Shaping a minibinder against a hydrogenase subunit

How can a small helical protein grip a surface where greasy side chains lie among charged ones? The site on this target, the nickel-dependent hydrogenase large subunit from Bacillus velezensis, mixes hydrophobic residues with arginine and lysine across strands and loops. The effects described here come from predicted structures, and real binding may differ.

Target: MKHYEVTRHAVDRAVERLGISRPQAAGHIRNLMQTAFYVGDLSNEHGHRTKAFDHIKSRTRLIVDGIRVVTVYKMGSFGASRR

Starting binder, 94 residues: MSKKDAKEILDKLLDLANKLIDFKGSSKEKAEKAKEVVDELFQFLKENGIKKFSKIITKEDIKKLKKYSNDSNKLLKVLVKLAAKAWTFLIENS

Folding the sequences together gives this model.
């Protein structure tokens, strides 16, 4: 079982975007990572590389930096460019 | 390709991927399910015009789909990657 840390920012986005209660958000995110699929690398404007993982059942994209989940998106949402 | 088109193919690819994820059966039954899923995808593409989604599903992707049509695990990975491409298109063209 791979262990992930979950940032406060990712918790905030999970509450906002996925409708998950704040106390449960970090655990929920860690559970999603257990079955999410790696789908590619992303780079930011500073050259820092993150990895994208997609959890198909929940239609959630998780952005990972090392062992930390730094943000999440709901897949299929439109116009949601905020990190 | 329009945003509506990208959302349409994304939804279809995720639906098909979930059918593979949710299906329980022997190795043989899973291979048969994979063939069913590929046939369903190709029928969907045929009905919409193959070129409509060509920015997401390239000729190389079609070759992979045919190659893995009896391998549930490898097919699932291809569908997931295609769904990711469709989602990336939606983000970039939002």
């Amino acid at each position: 079982m791979k262990h992930y840390e979950v940032t406060r920012h990712a918790v905030d986005r999970a509450v906002e975007r996925l409708g998950i209660s704040r106390p449960q958000a970090a655990g929920h995110i860690r559970n999603l990572m257990q079955t999410a699929f790696y789908v590619g690398d992303l780079s930011n404007e500073h050259g820092h590389r993150t990895k994208a993982f997609d959890h198909i059942k929940s239609r959630t994209r998780l952005i990972v930096d090392g062992i930390r989940v730094v943000t999440v998106y709901k897949m299929g949402s439109f116009g949601a460019s905020r990190r | 390709m329009s945003k509506k088109d990208a959302k349409e193919i994304l939804d279809k690819l995720l639906d098909l991927a979930n059918k593979l994820i949710d299906f329980k059966g022997s190795s043989k039954e899973k291979a048969e399910k994979a063939k069913e899923v590929v046939d369903e995808l190709f029928q969907f593409l045929k009905e919409n015009g193959i070129k409509k989604f060509s920015k997401i599903i390239t000729k190389e992707d079609i070759k992979k789909l045919k190659k893995y049509s009896n391998d549930s695990n490898k097919l699932l990975k291809v569908l997931v990657k295609l769904a990711a491409k469709a989602w990336t298109f939606l983000i970039e063209n939002s």

The binder meets the site with helices 1 and 5. Each mutant is compared with the parent sequence, the best design so far.

The first mutant combines A17->L and V80->M. Binder A17 grazes target I56, while V80 rests on target F37 and I56. The result is a large predicted loss. The model cannot place the binder reliably, perhaps because two larger side chains crowd I56.

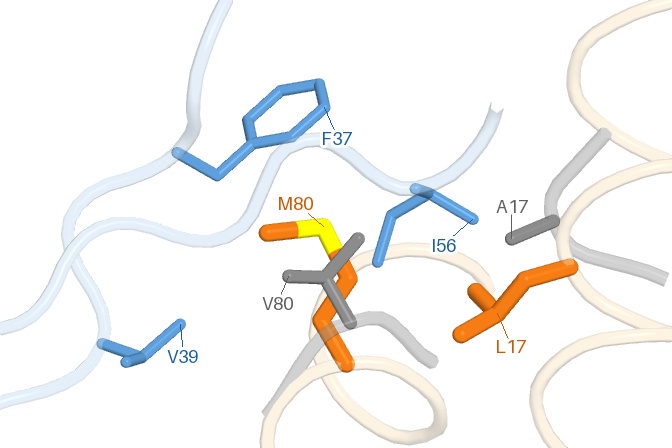
V80->M and A17->L near target F37, V39 and I56, with old side chains gray, new ones orange and target residues blue. Each close-up shows one of several predicted models, with close polar atoms joined by dashes; the description keeps to bonds found in a majority of the models.

Next, V80->I changes the same contact with target F37 and I56, and S94->D replaces a terminal serine that brushes target G79. The pair is predicted to be neutral. I80 keeps valine's partners, and D94 hydrogen-bonds to the target backbone from G79 to S81. Bonds at an exposed chain end may add little, since water competes for them.

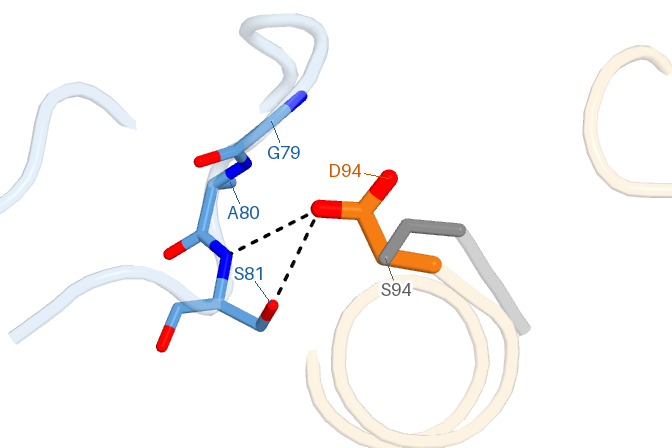
S94->D beside target G79, A80 and S81.

L14->I and N18->H both lie in helix 1, where L14 sits against target I56, R59 and M75, and N18 against target K57. This mutant scores far below the parent sequence. Yet I14 keeps the same partners and H18 adds a hydrogen bond to the I56 backbone, so the contacts offer no clear explanation.

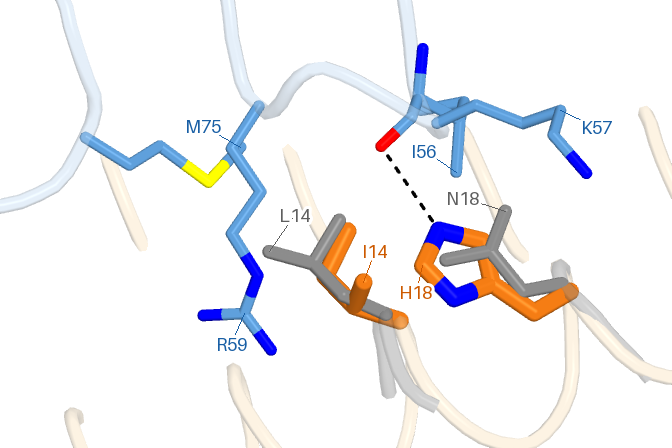
L14->I and N18->H with target I56, K57, R59 and M75.

V80->I, over target F37 and I56, is now paired with L90->V, at a leucine that just reaches target F78. The mutant comes out behind in the prediction. I80 holds its contacts, but V90 loses touch with the target. Since V80->I appeared in a neutral pair, shortening residue 90 is the likelier cause.

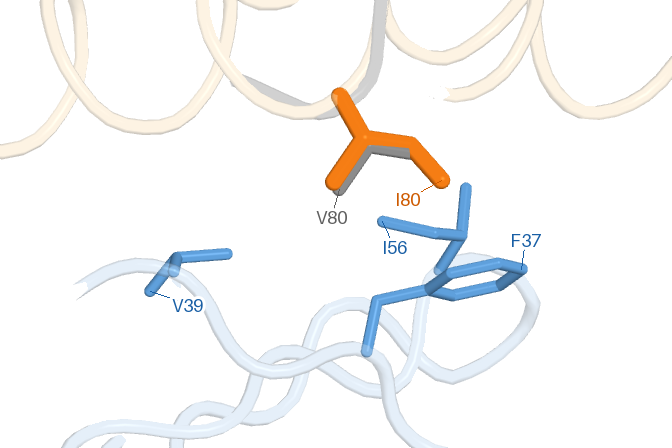
V80->I with target F37, V39 and I56.

L76->Q and L90->E replace leucines that lie on target F37 and at the edge of target F78, respectively. The mutant is predicted to bind much more weakly. Both new side chains contact those rings, but polar groups are probably poor substitutes for leucine against phenylalanine.

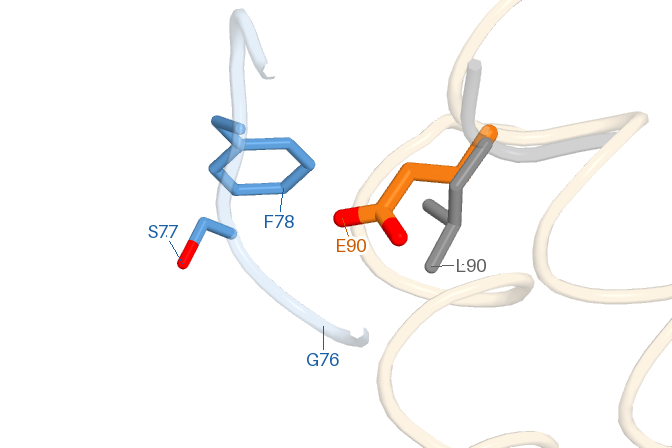
L90->E near target G76, S77 and F78.

L14->Q alters the contact with target I56, R59 and M75, and V80->I the one with target F37 and I56. The prediction shows a large loss. No dependable binding arrangement emerges. Suspicion falls mainly on glutamine, whose amide would give up water to enter a largely nonpolar spot.

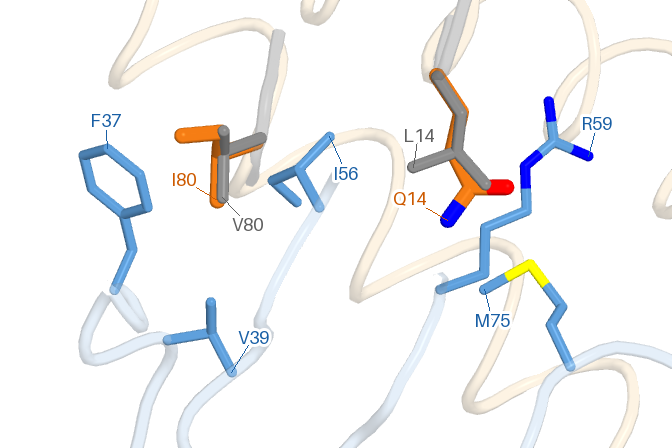
L14->Q and V80->I with target F37, V39, I56, R59 and M75.

L10->F and L14->F put rings into helix 1. L10 skims target M75 and G76, and L14 lies against target I56, R59 and M75. Together they are predicted to be deleterious. F14 retains leucine's partners, while F10 makes only glancing contact. Hydrophobicity is preserved, so shape may be the problem.

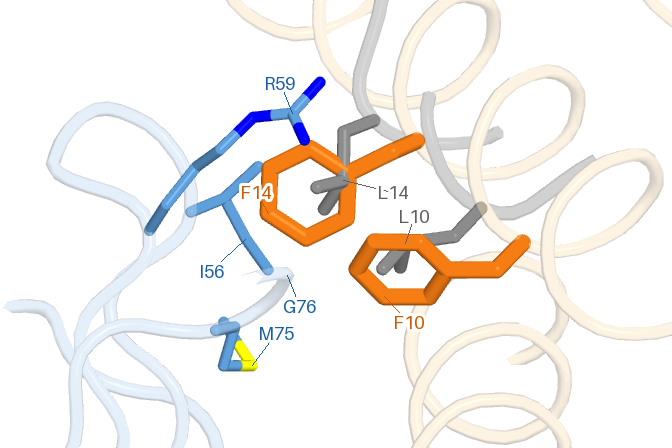
L14->F and L10->F with target I56, R59, M75 and G76.

In helix 5, L82->I changes a residue with no lasting target contact, and A84->G removes a methyl group resting on target V39. This mutant is predicted to bind more tightly and becomes the parent sequence. The G84 backbone hydrogen-bonds to target R61, and binder W87 now reaches target D54 and R59 while leaving G76. Glycine may let the helix settle closer, although I82, still off the interface, could also contribute.

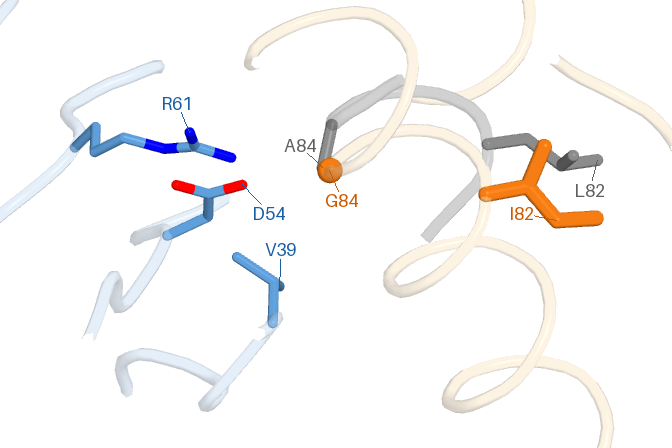
A84->G and L82->I, with target V39, D54 and R61.

On this background come L14->K, at the leucine against target I56 and R59, and K81->R, at a lysine lying on target V39. The mutant falls far behind in the prediction. Its placement is uncertain. Lysine at 14 would bring positive charge into a greasy spot beside R59, a plausible cause, though R81 cannot be cleared.

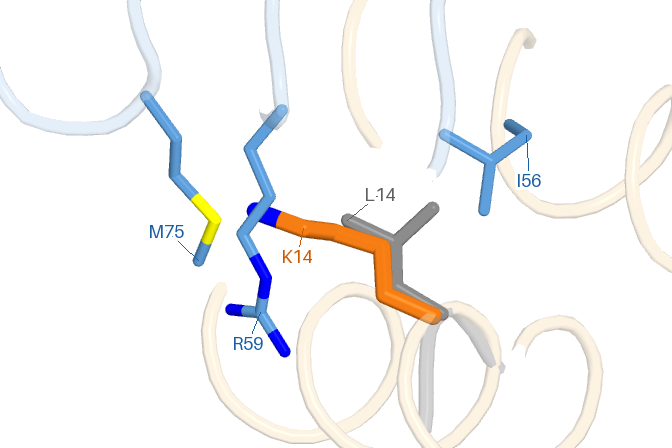
L14->K, laid onto the earlier design's pose, with target I56, R59 and M75.

N18->H and D22->N follow. Binder N18 lightly touches target I56 and K57, and D22 forms a salt bridge with K57. The substitutions are predicted to be strongly deleterious. The model settles on no convincing complex. Asparagine lacks the charge for the salt bridge, but H18 has now appeared in two large losses and may share the blame.

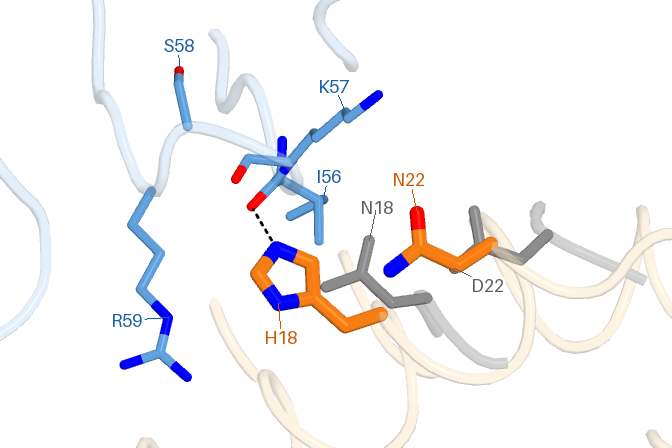
N18->H and D22->N near target I56, K57, S58 and R59.

S27->E changes a helix 2 residue away from the interface, while W87->V shrinks a side chain spread across target D54, R59, T60, R61 and M75. The pair brings a predicted gain and is carried into the parent sequence. V87 keeps only R61 and M75, and E27 makes no steady contact. A compact side chain may seat the helix more comfortably, though the two effects are not separated.

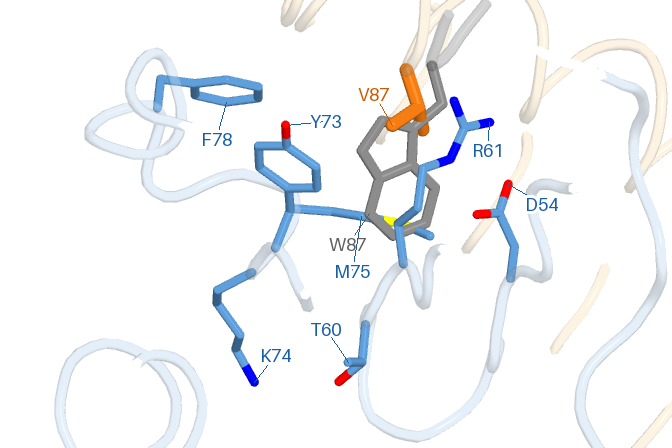
W87->V with target D54, T60, R61, Y73, K74, M75 and F78.

D11->F replaces an aspartate salt-bridged to target R59, and I21->D an isoleucine nestled against target I56. The mutant scores well below the parent sequence, a large drop. F11 lies on target R59 and G76, while D21 merely brushes target K57. Giving up both a charge pair and a hydrophobic contact probably accounts for the loss.

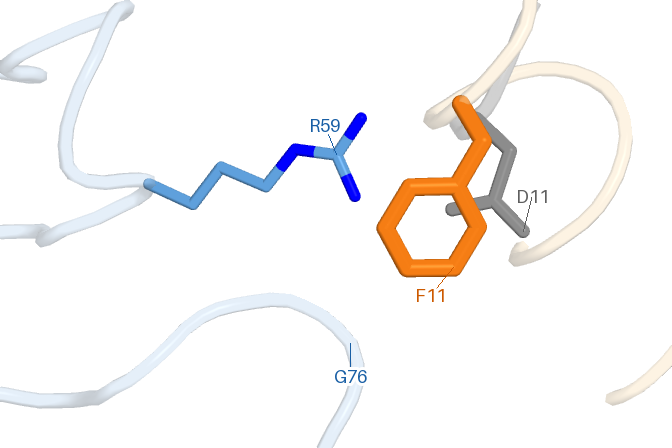
D11->F beside target R59 and G76.

K81->E and G84->E add acids to helix 5, where K81 rests on target V39 and the G84 backbone bonds to target R61. Much weaker binding is predicted. No trustworthy docked structure results. Glutamate at 84 may find too little room, and the acids could be repelled by target D54.

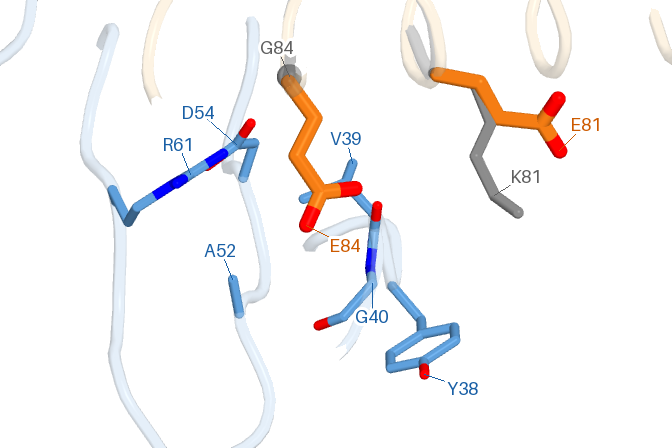
G84->E and K81->E, laid onto the earlier design's pose, with target Y38, V39, G40, A52, D54 and R61.

K7->E in helix 1 and F23->G in a loop change binder residues that have no regular target partner. The mutant comes out level in the prediction. Neither new residue engages the target, which likely explains the indifference.

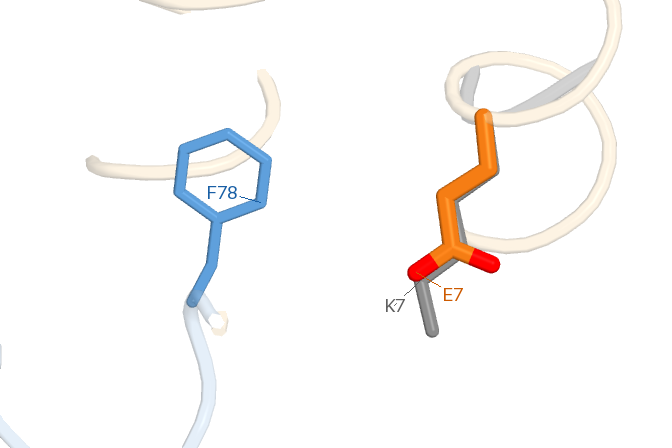
K7->E with target F78.

D71->N alters a binder loop residue off the interface, and V87->T the contact with target R61 and M75. Predicted binding is essentially unchanged, so the parent sequence stays. T87 keeps both partners and adds target F78, while binder D15 forms a salt bridge with target R59. Threonine is close to valine in shape, which may matter more here than polarity.

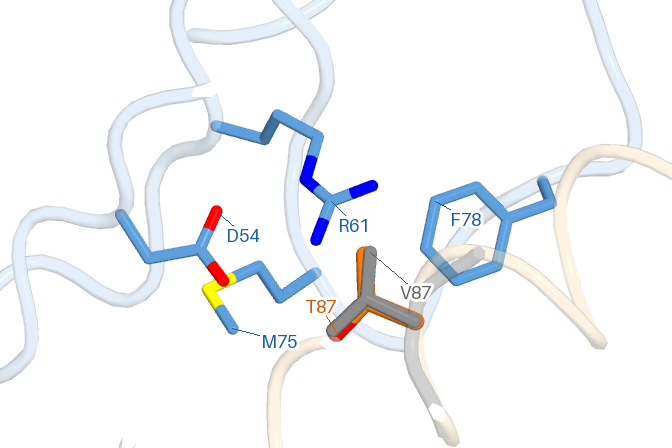
V87->T with target D54, R61, M75 and F78.

L14->Q, at the leucine on target I56, R59 and M75, is combined with L76->W, at the leucine on target F37. A large predicted loss follows. The binder finds no well-defined position. Polarity at 14 is again suspect, and tryptophan may be too bulky at 76.

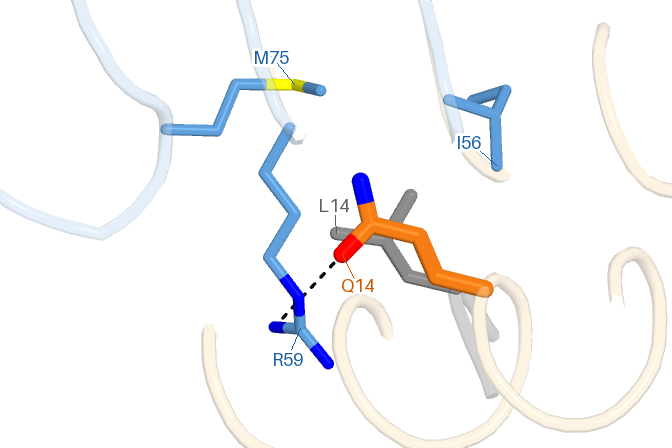
L14->Q with target I56, R59 and M75.

The best design carries S27->E, L82->I, A84->G and W87->V. It scores far above the starting binder, and its interface is predicted with confidence.

Final binder: MSKKDAKEILDKLLDLANKLIDFKGSEKEKAEKAKEVVDELFQFLKENGIKKFSKIITKEDIKKLKKYSNDSNKLLKVLVKIAGKAVTFLIENS

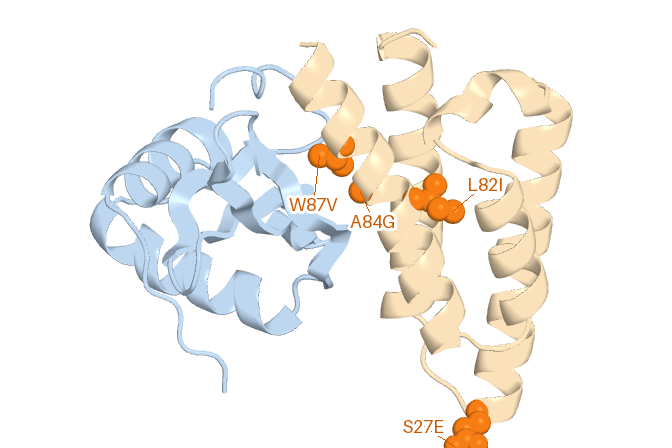
The final complex, with the target pale blue, the binder pale orange and side chains that differ from the start as orange spheres.

The predictions favor medium-sized aliphatic side chains at the center of this interface: binder L14 on target I56, R59 and M75, I21 on I56, L76 on F37, and V80 on F37 and I56. Around them, binder D11 and D22 supply negative charge for target R59 and K57. Along helix 5, the preferred design has glycine at 84 and a compact valine at 87, where threonine does about as well, both next to target R61. Binder T88 also hydrogen-bonds to R61, while K81, L90 and I91 lie on target V39, F78 and Y73, respectively.

Because substitutions came in pairs, the warnings for single positions are inferences. Every mutant that replaces binder L14 scores lower, even with isoleucine or phenylalanine. The predictions also argue against polar residues on the hydrophobic patch, extra bulk around target F37 and I56, histidine at binder position 18, acids at 81 and 84, and removing the salt bridges. Above all, they favor a close, well-matched fit, which added contacts alone do not ensure.